# Side chains at the interface of a minibinder and a CHY-type domain

The target was a CHY-type domain-containing protein: MTSPELPAGERPAADRPAAGRPSVTVFGATVDDQTRCVHYRGPLDVVAIRFYCCGEFYPCFRCHADAADHALSVWPRELFDAHALLCGVCRSTLSIAEYQSSDACPSCGTAFNPGCSLHYPLYFGD

The starting design was an 86-residue minibinder: GLFRKFFYLLTVLLRYLKFMIKNGMMSEEEEKISKEFIRKVEEELAKVKNLSFKEQEQYFERWFEENPHLYEEFKKLMKEFDRYGN

Computed backbone of the complex, before any changes:
Amino acid sequence: MTSPELPAGERPAADRPAAGRPSVTVFGATVDDQTRCVHYRGPLDVVAIRFYCCGEFYPCFRCHADAADHALSVWPRELFDAHALLCGVCRSTLSIAEYQSSDACPSCGTAFNPGCSLHYPLYFGD
Amino acid sequence: GLFRKFFYLLTVLLRYLKFMIKNGMMSEEEEKISKEFIRKVEEELAKVKNLSFKEQEQYFERWFEENPHLYEEFKKLMKEFDRYGN
């Protein structure tokens, strides 16, 4: 499937994702390619979150706060099948439901920081 | 002065404290402190609920300037919150 921003089904090769994995841009103060940021740099801090209020991926709420000119809003429960998480290790996305059900990436098996469950209300509704 | 993006972070903190209370994740004393802080902030938010986000931020800037003990309490609660992952 070709991107509509290109003339007649073409785009620069650098913008086209590799076969099988869409390219995802992560905004904010990242410090490596695995989505760690200046705020959370531990070995398991390898998840970026797509914010409901703007639709953009950030490594954490503080990175989003630094960029935001709008009020925070969170994913309503009826939308928990949305792929609002990015695994920084394998670059696949996962749904909110998948993220909340396990401490690990369903695609590559890498462990996520288990303390992140305390921050679920910053991203996801009841 | 107030730290950068304090109003956004205040709204984040309220969501966090309510979550912790609902799920029984606080001691009795922590819950009492948190409920009183939430009550104070929500009373003020109700006064400005029809204003824009920017106008609400300006309102709370003055409110914290007039109530420095509440700003100190906000900072203390944010430090505890920041110790967890993203």

The site included two largely helical stretches of the target, F61 to A67 and G115 to Y123, along with neighbouring loops and strands. The binder's helix 1 ran across both stretches, helix 3 met the target loop bearing H70 and A71, and helix 4 and the tail lay against target F61, R62 and H119.

All structures were modelled, and each change was judged by a computed score for the interface, not by experiment. Each trial altered the best binder so far, called the template.

## The binder's phenylalanines

Trial 1, F53->V in helix 3, left predicted binding about unchanged. The phenylalanine had rested against target H70 and A71, whereas the shorter valine only grazed A71. The ring's contact with this loop therefore seemed to contribute little. The starting design remained the template.

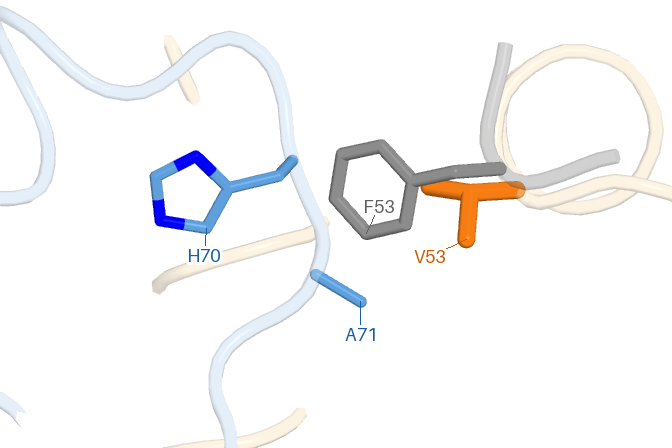
F53->V beside target H70 and A71, with the old side chain in gray, the new one in orange and target residues in blue. In every panel, a dashed line is a polar contact in that particular model; the text follows the consensus of the predictions, so the two can differ.

Trial 2 combined F19->M/F81->Q and was a predicted loss. In helix 1, methionine kept the contact that F19 had made with target P121. In helix 4, F81 had touched target F61, H119 and L122; glutamine retained F61 and formed a backbone hydrogen bond to H119, but no longer reached L122. Binder L9 and Y16 picked up contacts with target A65 and H119, respectively, while binder K5 lost its hydrogen bond to A65. This trial could not apportion the loss, and neither substitution was kept.

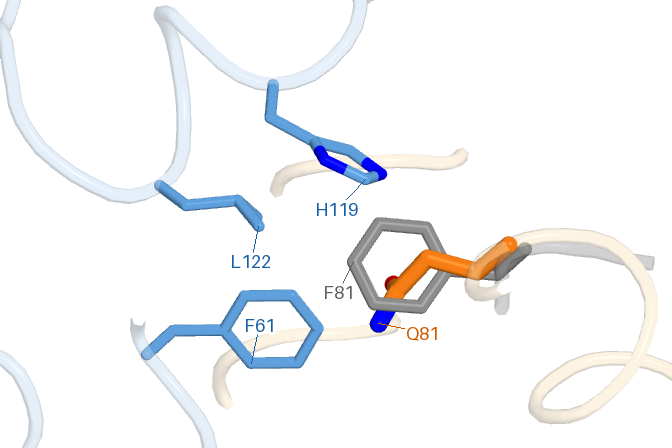
F81->Q with target F61, H119 and L122.

## Helix 1 and a salt bridge from helix 4

In trial 3, R15->M in helix 1 was predicted to weaken binding. Arginine had lain against target V74 and donated a hydrogen bond to the backbone of P121. Methionine settled against target L72 and L122 instead. Its side chain cannot donate such a bond, and the new nonpolar contacts apparently did not make up for the old ones. R15 stayed.

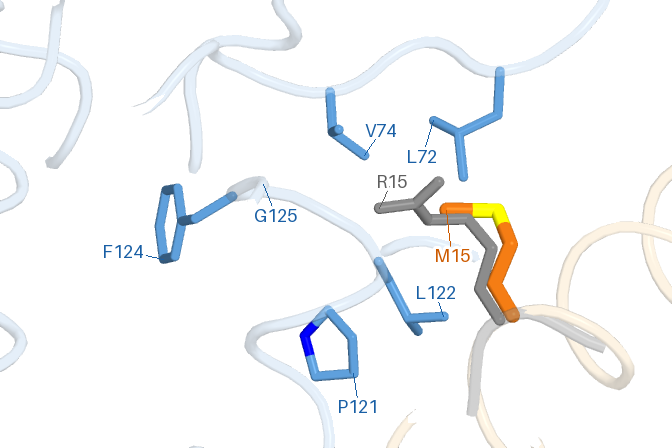
R15->M among target L72, V74, P121 and L122.

Trial 4, R15->M/D82->Q, also gave a poorer predicted binder than the template. Methionine again gave up target V74 and P121, this time touching only L72. In helix 4, the salt bridge from D82 to target R62 became a hydrogen bond and side-chain contact from neutral glutamine. Since R15->M was unfavorable alone, the result said little about the worth of that salt bridge. The pair was dropped.

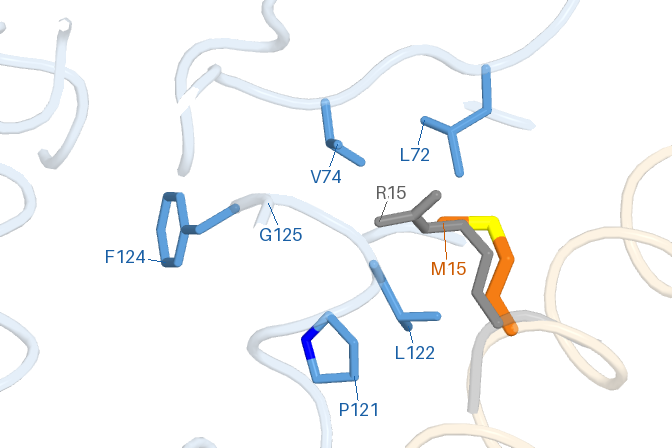
R15->M near target L72, V74, P121 and L122.

M20->V, in trial 5, made no appreciable difference to predicted binding. This helix 1 methionine had only brushed target L118, and valine made no lasting contact with the target. There was evidently little to lose, and the template kept M20.

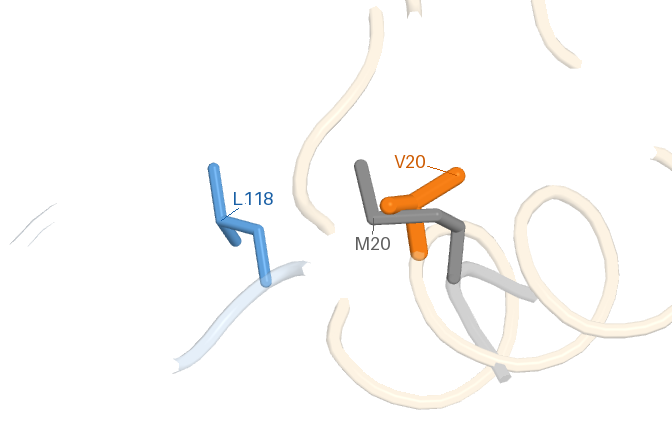
M20->V near target L118.

Trial 6 introduced L9->Y in helix 1, and predicted binding improved. Leucine had touched only target F61, while tyrosine kept that contact and extended to R62 and A65. A broad ring with a polar tip suits a surface where aromatic and charged groups adjoin, and the wider coverage probably explained the gain. This design became the template.

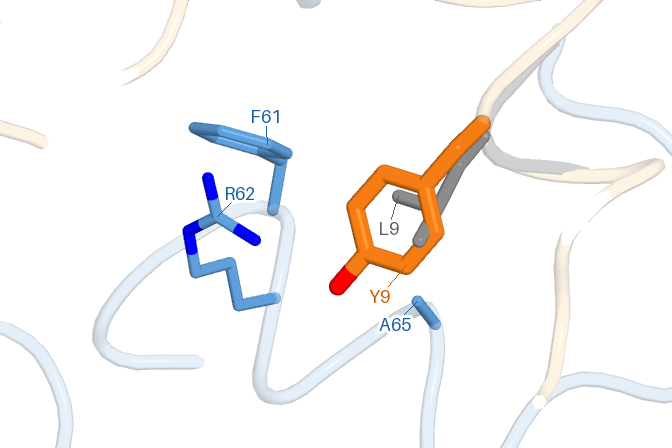
L9->Y with target F61, R62 and A65.

Trial 7 made F19->M alone, and it was inferior by the score. In this template, F19 lay against both target L118 and P121; methionine reached only P121. A flat, rigid ring seemed to cover this nonpolar patch better than a flexible chain. F19 was retained, and the result suggested that its replacement had contributed to the loss in trial 2.

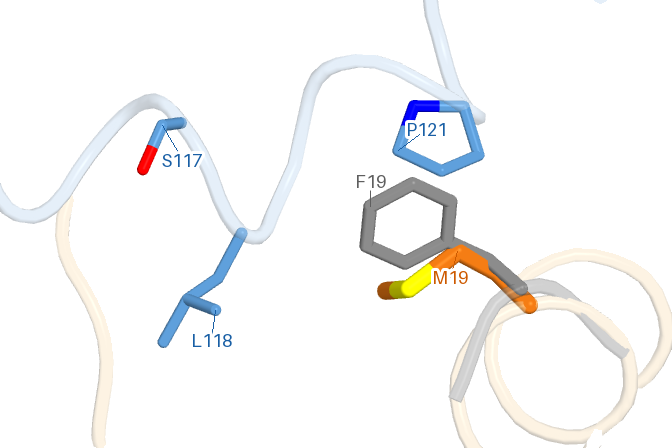
F19->M beside target S117, L118 and P121.

## Helix 3, helix 4 and the tail

Trial 8 paired F53->Y/F81->V for a predicted gain. Tyrosine touched the same target residues as the template's phenylalanine: D69, H70 and A71. Valine at 81 stayed against target F61 and made a backbone hydrogen bond to H119, giving up the ring's packing against H119 and L122. Binder K5 also moved off target D66.

Glutamine at 81 had made much the same contacts in trial 2, so these alone did not explain the gain, and neither substitution could be credited separately. The pair did show that a large ring at 81 was dispensable in the model. Both entered the template.

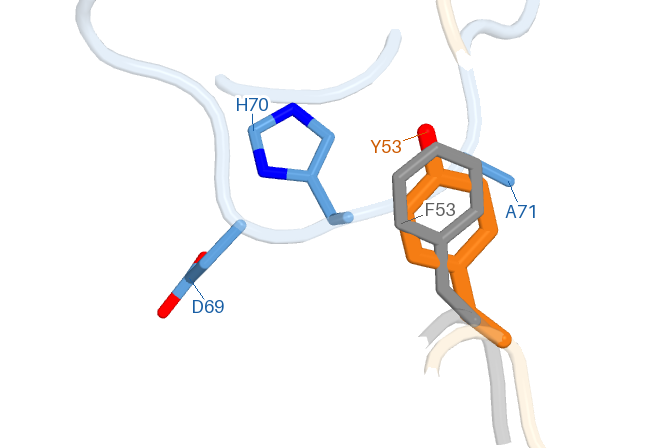
F53->Y against target D69, H70 and A71.

In trial 9, N86->L at the binder's C-terminus reduced predicted binding. Asparagine had nestled against target Y40 and C60 and hydrogen-bonded to the backbone of V47 and P59. Leucine touched target V47 and C116 instead, keeping only the bonds from its own backbone to H119 and Y123. Elsewhere, binder K5 regained target D66 and binder F19 lost target L118. The likely cost was the amide, which could satisfy backbone groups as a hydrocarbon cannot. N86 stayed.

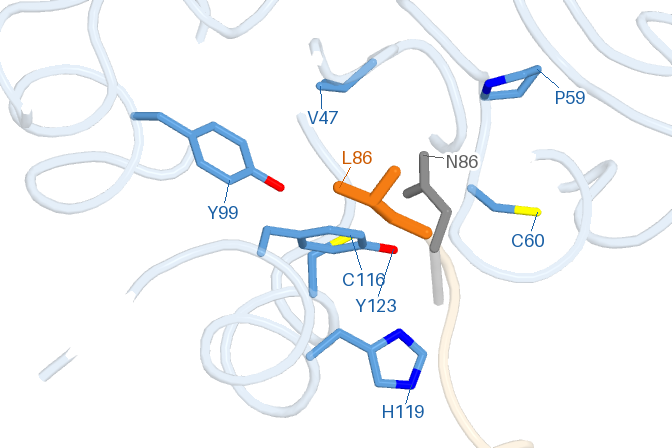
N86->L among target V47, P59, C60, C116, H119 and Y123.

## Helix 1 and the loop before it

With M20->K in trial 10, predicted binding was essentially level. Like valine before it, lysine lost the faint contact with target L118 and found no stable replacement. Tolerance of both a small nonpolar residue and a long charged one suggested that position 20 mattered little to the interface. The template was unchanged.

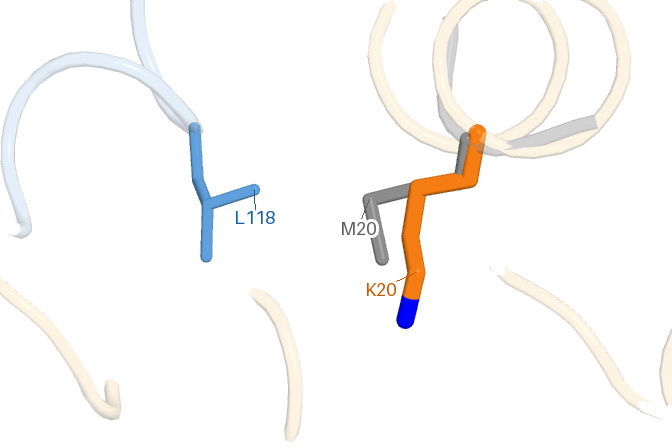
M20->K near target L118.

Trial 11, K5->R/F19->E, produced a large predicted loss. In the loop before helix 1, arginine preserved lysine's hydrogen bonds to the backbone of target A65 and A68 and added one to that of D66. Glutamate at 19 touched target P121 but not L118, and binder M25 lost L118 too. Placing a charge on this nonpolar patch was the more plausible cause, in keeping with F19->M, although the arginine was never tested alone. Both were discarded.

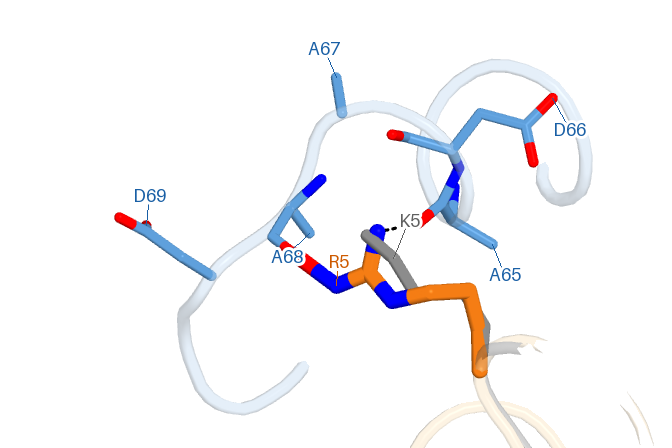
K5->R beside target A65, D66 and A68.

The Y8->E/D82->L design of trial 12 was a poorer predicted binder. In helix 1, Y8 had hydrogen-bonded to target H64 and the backbone of F61 while lying against H64, A65, A68 and L72. Glutamate kept only A65 and A68. Leucine at 82 touched target F61 and R62, but lacked aspartate's salt bridge to R62 and hydrogen bond to Y40.

Binder Y9 gained hydrogen bonds to target R62 and D66, but binder R4 lost its salt bridge to D66, and binder K5 shifted from A65 toward D66. Either substitution could have caused the loss, since each removed polar interactions, and neither was carried forward.

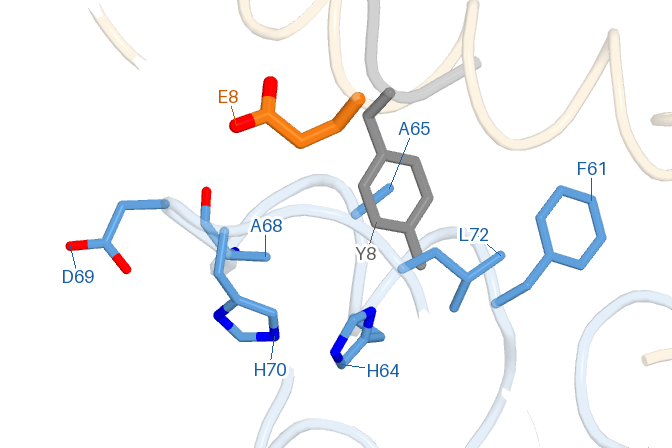
Y8->E with target F61, H64, A65, A68 and L72.

Trial 13, T11->I in helix 1, was neutral by the score. Threonine had been in marginal contact with target L72, and isoleucine made no persistent contact at all. The added hydrophobicity apparently found no partner, so T11 remained.

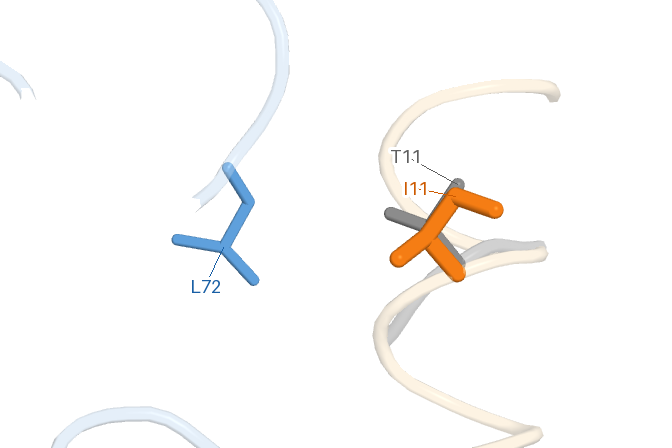
T11->I near target L72.

## Helices 3 and 2

In trial 14, Q56->R in helix 3 was predicted to strengthen binding. Glutamine had made no stable target contact, and arginine only skimmed target A71, too little to explain the result directly. Binder F7 and T11, however, now sat against target A71 and L72, respectively. Meanwhile, binder R4 lost its salt bridge to target D66, K5 its packing against A65, and Y8 its contact with A68. A small shift of helix 1 toward the target loop may have been responsible. The design became the new template.

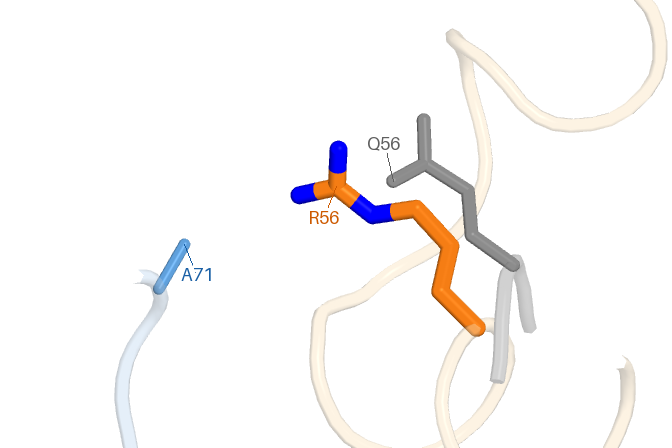
Q56->R near target A71.

Trial 15 made Q58->A, also in helix 3, and predicted binding held about steady. Neither residue engaged the target, consistent with a position outside the interface. The template kept Q58.

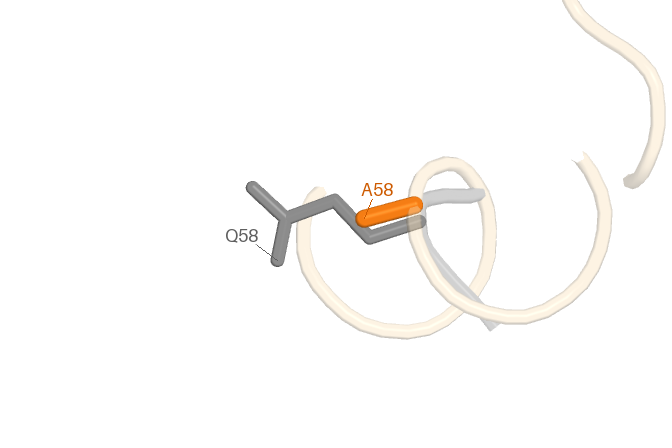
Q58->A, with no target residue close enough to be drawn.

E28->K in helix 2, trial 16, brought neither a predicted gain nor a loss of any note. Glutamate and lysine both lacked lasting target contacts, which probably explained why reversing the charge mattered so little. The substitution was not adopted.

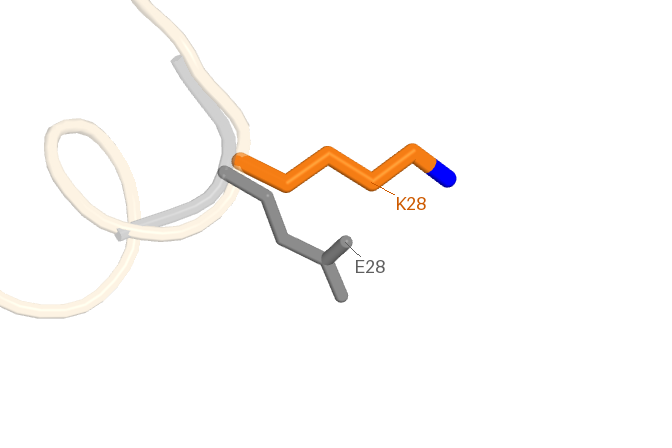
E28->K, with no target residue near enough to be shown.

## The whole interface

The best design came from trial 14 and carried L9->Y/F53->Y/Q56->R/F81->V. It was a far better predicted binder than the start, with a confidently modelled interface.

Its sequence was: GLFRKFFYYLTVLLRYLKFMIKNGMMSEEEEKISKEFIRKVEEELAKVKNLSYKEREQYFERWFEENPHLYEEFKKLMKEVDRYGN

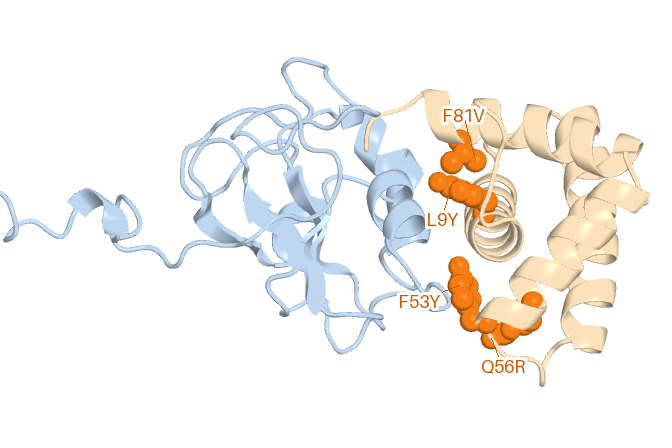
The final complex, with the target in pale blue, the binder in pale orange and the side chains that differ from the start as orange spheres.

The predictions favored a binder whose helix 1 covered the target's nonpolar patches while supplying well-placed hydrogen bonds. Single substitutions gave the clearest evidence: tyrosine at binder position 9 against target F61, R62 and A65; arginine at 15 reaching the backbone of target P121; and phenylalanine at 19 over target L118 and P121. At the tail, they favored asparagine at 86, bonded to the backbone of target V47 and P59. Arginine at 56 helped too, perhaps indirectly.

Tyrosine at 53 and valine at 81 were favored as a pair. Binder Y8, against target H64, and D82, paired with target R62, looked worth preserving, although neither was changed alone. Binder K5, V12 and K22 also met the target, at the A65 and A68 backbone, at F61 and L122, and at D126, respectively, but their individual contributions were not established.

The predictions argued against replacing the hydrogen-bonding side chains at 15 and 86 with nonpolar ones, and against exchanging the ring at 19 for a flexible chain or, probably, an acidic one. Positions 11, 20, 28 and 58 tolerated the substitutions tried but offered no predicted gain.